The target is YceD from Thioalkalivibrio, known as large ribosomal RNA subunit accumulation protein. Its binding site combines an exposed strand edge, an acidic loop and a helix bearing both leucines and acidic side chains.

Target sequence: MFDRLPDWVDPARLAAQALEIKGFLPLAEMPRLSAALTDAEGEATARFRFGGVSGQPARLLGQVQARLHVQCQRCLAPMELPVEHEFEVRLVFSEAELAAVPDREDALEVEERGLSLHGLLEDELLLSLPVVALHAPGSACSAPSLREFSPEEAAGGGDDPSNPFAVLKDLKGKCED

The starting design, a 75-residue minibinder: SPPYFYNLRPSPDARPYRVRLRDPNGEETYFRVNVDPDYVERAKEEVKRKFQFRRAIRPFRVPDVSKYEVTAEEL

All structures and binding effects described here are computed, and none has been measured.

At the start, the binder's first strand lies along target residues E84 to E88, while its helix presents arginines to the target's D103, D106 and E124. Each mutant is made from, and compared with, the best design so far, called the parent.

## Mutant 1: P10L

After P10L, the interface is predicted to be less stable. The binder's P10 sits in the loop after the first strand and rests against target P82. With leucine there, the binder cannot be placed with confidence, perhaps because the loop relies on proline's rigid ring. P10 stays.

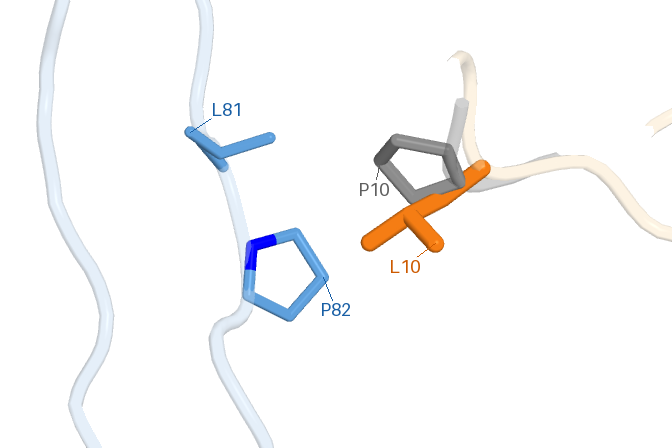
P10L laid onto the parent's pose, with the old side chain gray, the new one orange and target L81 and P82 blue. Dashes in these pictures mark polar contacts in a single prediction; the text follows the consensus of the predictions, so the two can differ.

## Mutant 2: Y6D

When Y6D enters the parent, predicted binding declines. Y6, on the binder's first strand, packs against target H85, whereas the aspartate version finds no reliable pose. Losing the ring and adding negative charge near an acidic strand could both contribute. The tyrosine is kept.

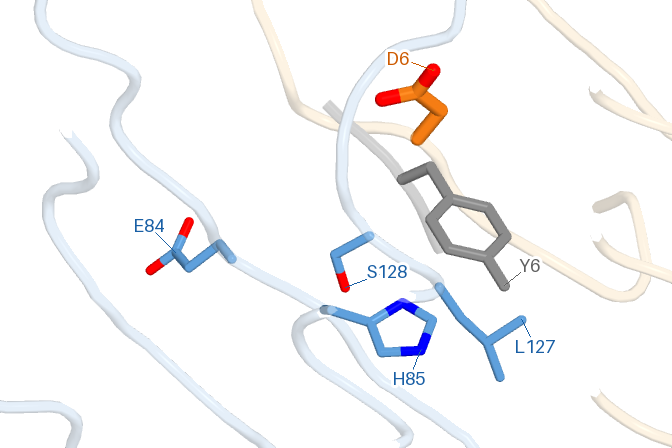
Y6D beside target E84, H85, L127 and S128.

## Mutant 3: F60L

Taken alone, F60L is expected to bind more tightly than the parent. In this binder loop, phenylalanine touches target L98 and A107, while leucine touches L98 and D106. Binder R58 and P59 gain contacts nearby, though Y4 loses its hold on target D106. The smaller side chain may let its neighbours settle closer. This becomes the parent.

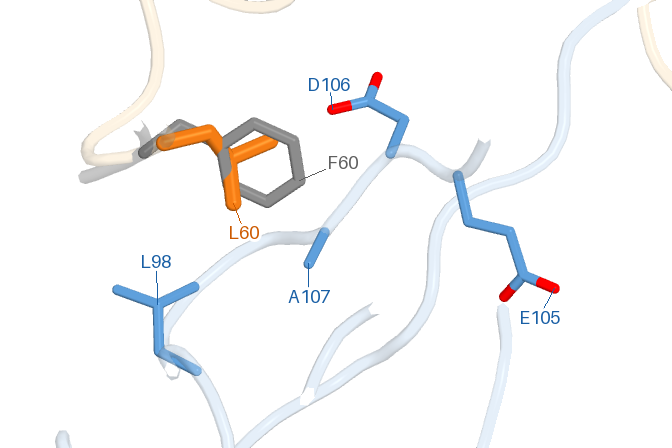
F60L with target L98, E105, D106 and A107.

## Mutant 4: F53L

The F53L mutant is a stronger predicted binder than the parent. On the binder's helix, F53 only grazes target L127 and V131, while leucine packs against target F165, suggesting a better hydrophobic fit. Elsewhere, one hydrogen bond to the target's backbone forms and another disappears. The change carries forward.

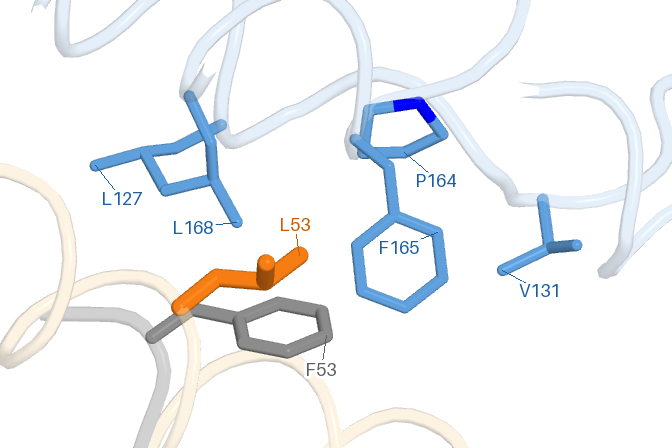
F53L among target L127, V131, P164, F165 and L168.

## Mutant 5: L53W

Applied to the parent, L53W favors predicted binding. Tryptophan exchanges leucine's contact with target F165 for S162, N163 and P164, and hydrogen bonds along the binder's first strand rearrange. Since both a smaller and a larger residue outdo phenylalanine, size alone cannot explain this position. W53 joins the parent.

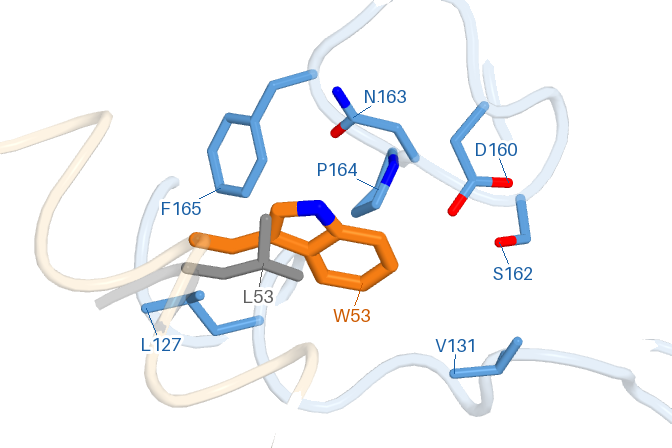
L53W with target residues including S162, N163, P164 and F165.

## Mutant 6: S11G

The modelled interface after S11G is far less stable. The binder's loop residue S11 has no lasting contact with the target, yet the glycine version has no trustworthy pose. Contacts do not explain this, although extra backbone flexibility might. The parent is unchanged.

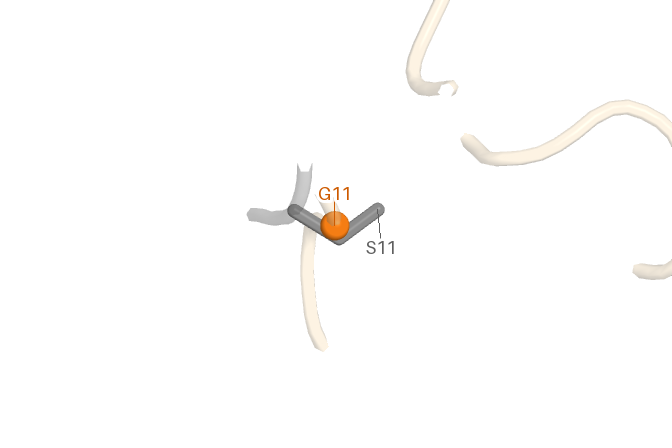
S11G laid onto the parent's pose, with no target residue close enough to draw.

## Mutant 7: P10K

With P10K introduced, computed binding declines sharply. Proline's packing on target P82 gives way to an uncertain placement of the whole binder. A charged and a greasy replacement have now both fared worse, which points to proline's shape as the useful feature. P10 remains.

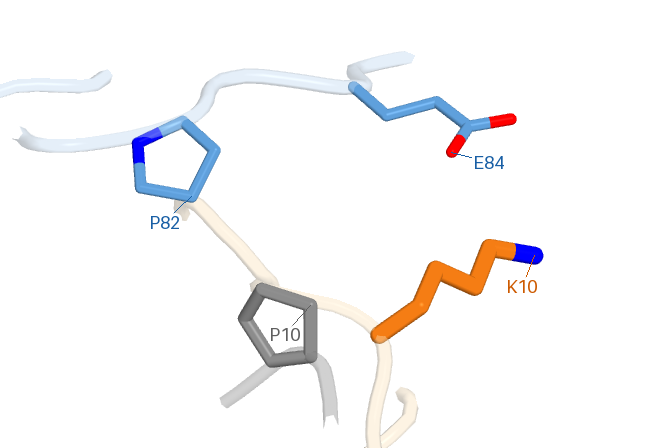
P10K near target P82 and E84.

## Mutant 8: Y6L

On its own, Y6L is expected to bind far less tightly. In this parent, Y6 lies against target H85 and S128, and leucine leaves the pose unresolved. Leucine is uncharged, so the loss of tyrosine itself is the likelier explanation for both changes at this position. Y6 is retained.

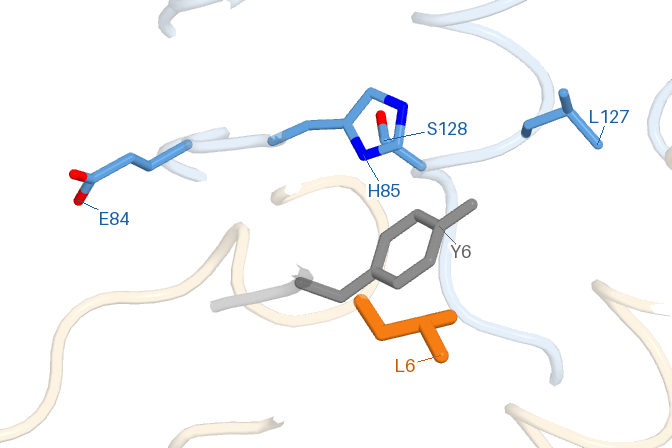
Y6L laid onto the parent's pose, beside target E84, H85, L127 and S128.

## Mutant 9: P59G

P59G makes a stronger predicted binder. Both proline and glycine merely brush target L98 from this binder loop, and binder Y4 loses a hydrogen bond to the backbone of target E88. The contacts do not account for the gain, though glycine might relieve strain in the loop. G59 is adopted.

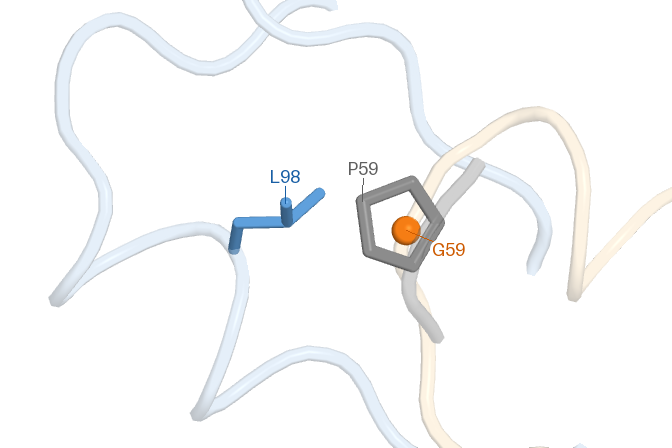
P59G next to target L98.

## Mutant 10: K50S

In the parent, K50S strongly disfavors predicted binding. Lysine reaches from the binder's helix to hydrogen-bond with the backbone of target L127 and L129. Serine hardly reaches L127 and is probably too short to replace those bonds. K50 stays.

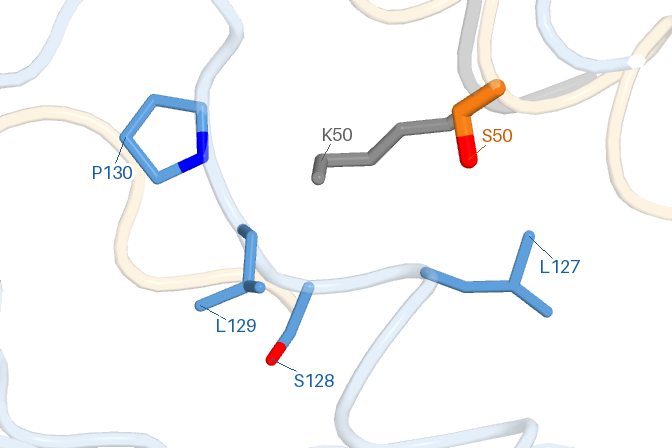
K50S facing target L127, S128, L129 and P130.

## Mutant 11: R9Y

After R9Y, the modelled interface is about as stable as before. Arginine in this binder loop leans on target P137, whereas tyrosine packs against P130 and hydrogen-bonds to the V132 backbone. Binder Y39 picks up target H135 and P137, while binder R42 loses target P151. The exchanges appear to cancel, and the parent stands.

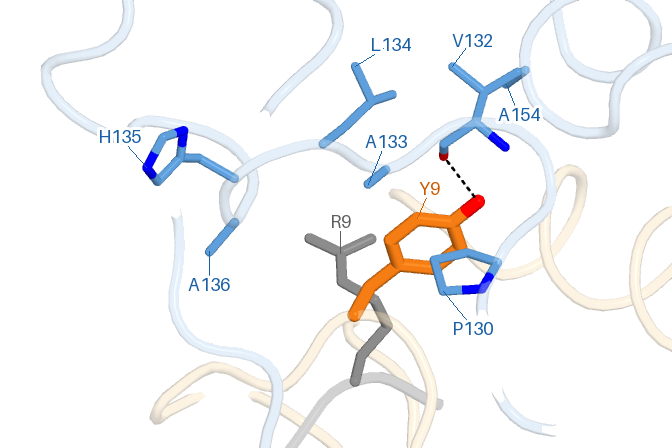
R9Y with target residues including P130, V132 and H135.

## Mutant 12: T29V

When T29V is introduced, predicted binding holds steady. Threonine, on the binder's third strand, packs against target R104 and hydrogen-bonds to its backbone. Valine lacks the hydroxyl and only skims R104. Either that bond matters little, or a new one from binder R9 to target H135 compensates. T29 is kept.

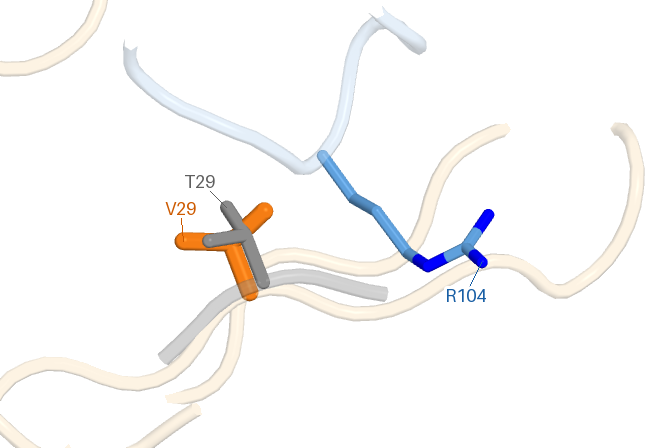
T29V beside target R104.

## Mutant 13: L60M

Taken alone, L60M is expected to bind about as tightly as the parent. Leucine and methionine both contact target L98, V101, D106 and A107, so this patch seems to accept either medium-sized hydrophobic side chain. Leucine remains.

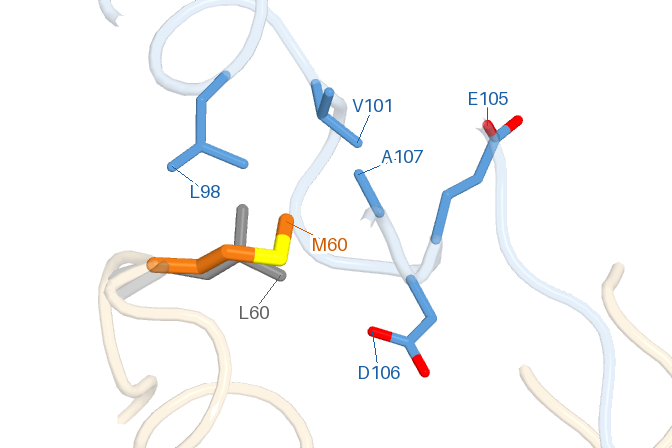
L60M among target L98, V101, E105, D106 and A107.

## Mutant 14: N7F

The N7F mutant is a weaker predicted binder. N7, on the binder's first strand, lightly touches target P82 and E84, and phenylanine only grazes P82. Binder F5 also loses its backbone hydrogen bond and packing with target E86, and binder P10 leaves P82. The bulky ring may disturb the strand pairing, and it is not kept.

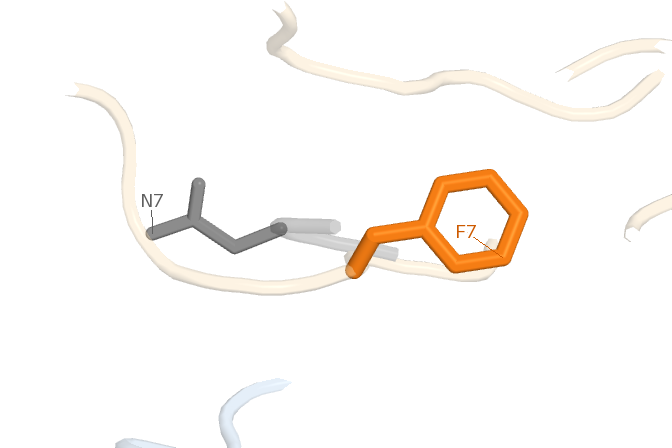
N7F with the parent laid onto the new pose and no target residue close enough to draw.

## Mutant 15: E45F

Applied to the parent, E45F is computed to be binding-neutral. On the binder's helix, E45 touches target A155 and sits near the like-charged E152. Phenylalanine removes that charge and packs against target P151 and A155, but binder R42 loses P151, possibly offsetting any benefit. E45 stays.

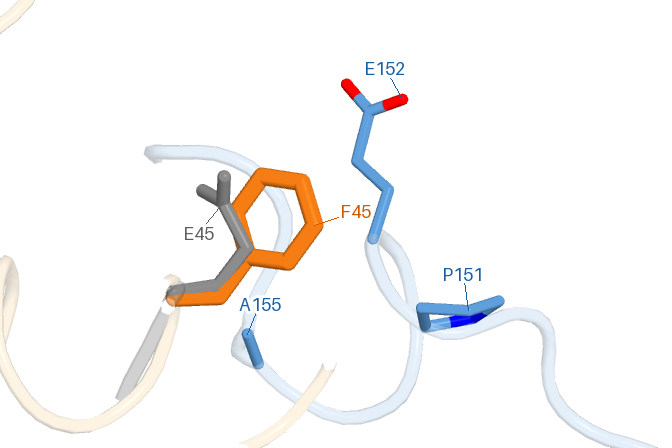
E45F near target P151, E152 and A155.

## Mutant 16: R9Y, S11G and W53Y

After R9Y, S11G and W53Y together, the interface is predicted to be more stable. Binder position 9 again trades target P137 for P130 and the V132 backbone. Position 11, previously without a steady partner, brushes target A136. Y53 keeps target F165 but gives up V131, both of which W53 touches in this parent. Elsewhere, binder Y39 gains a hydrogen bond to target R74, and binder T29 loses its bond to target R104.

No single change can take the credit. Alone, R9Y is neutral, S11G is very damaging in an earlier parent, and W53Y is untested, so the effects seem to depend on context. All three carry forward.

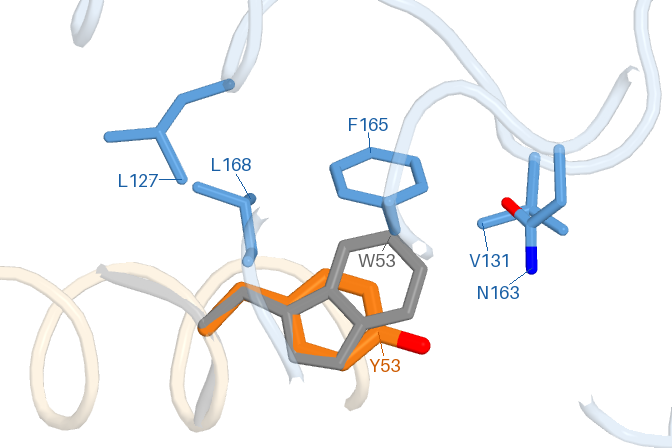
W53Y among target L127, V131, N163, F165 and L168.

## Mutant 17: E46F, Y53M and R61L

When E46F, Y53M and R61L enter together, predicted binding falls steeply. On the binder's helix, F46 keeps target P130 but cannot make glutamate's hydrogen bonds to the V131 and V132 backbone. Position 53 moves from target F165 to L127, and loop position 61 loses its salt bridge to target D103. The lost polar contacts are plausible causes, but the three effects cannot be separated. None is kept.

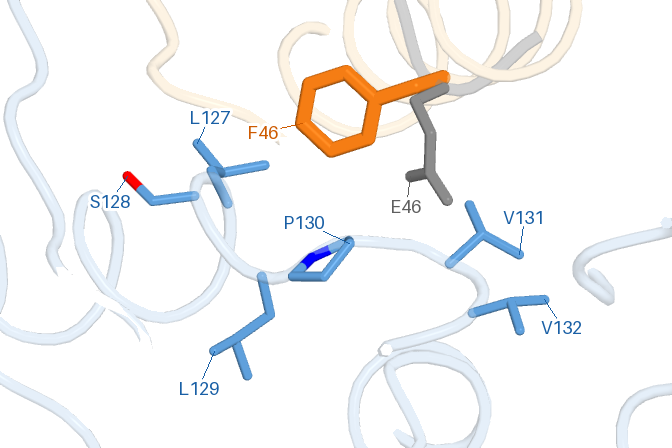
E46F alongside target residues L127 through V132.

## Mutant 18: R58E

By itself, R58E is expected to bind far less tightly than the parent. From the binder's helix, R58 forms salt bridges with target D106 and E124 and rests on L108. Glutamate holds no steady contact, the pose shifts, and binder R55 loses its salt bridge to target D103. Repulsion from this acidic patch is the likely reason. R58 stays.

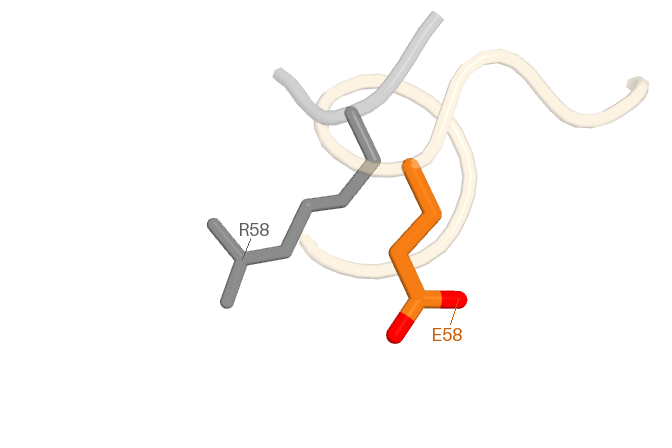
R58E with the parent laid onto the new pose and no target residue near enough to show.

## The overall best design

Mutant 16 ranks highest, with a confidently modelled interface and far better predicted binding than the start. It differs from the start by R9Y, S11G, F53Y, P59G and F60L.

Its sequence: SPPYFYNLYPGPDARPYRVRLRDPNGEETYFRVNVDPDYVERAKEEVKRKFQYRRAIRGLRVPDVSKYEVTAEEL

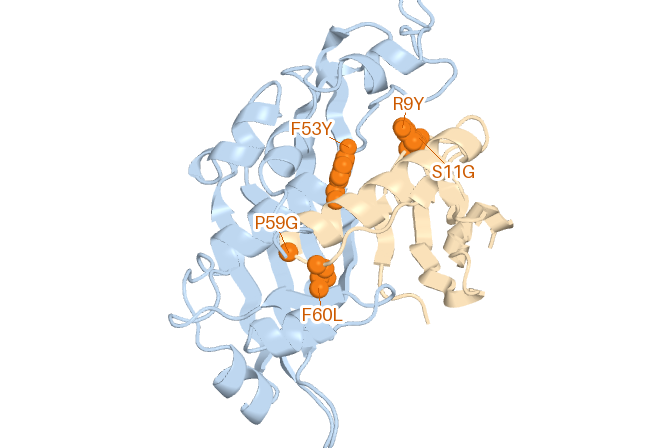
The whole final complex, with the target pale blue, the binder pale orange and side chains that differ from the start as orange spheres.

## What YceD wants from a binder

The predictions favor a binder strand paired with the target's edge around E84 to E88, supported by tyrosine at binder position 6 and proline at 10. They disfavor the replacements tried at both, as well as a bulky ring at 7.

On the binder's helix, they favor long, positive side chains: K50 to reach the target backbone at L127 and L129, and R58 to bridge target D106 and E124. Shortening the first or reversing the charge of the second is especially costly. Binder E46, R54, R55 and R61 add polar contacts in the model, though none is tested alone.

Around these anchors, the predictions prefer leucine or methionine at binder position 60, glycine over proline at 59, and tryptophan at 53 near target F165, or tyrosine there together with Y9 and G11. Glycine at 11 is favored only in that combination and is best avoided alone. Making positions 29 or 45 more hydrophobic brings no predicted gain.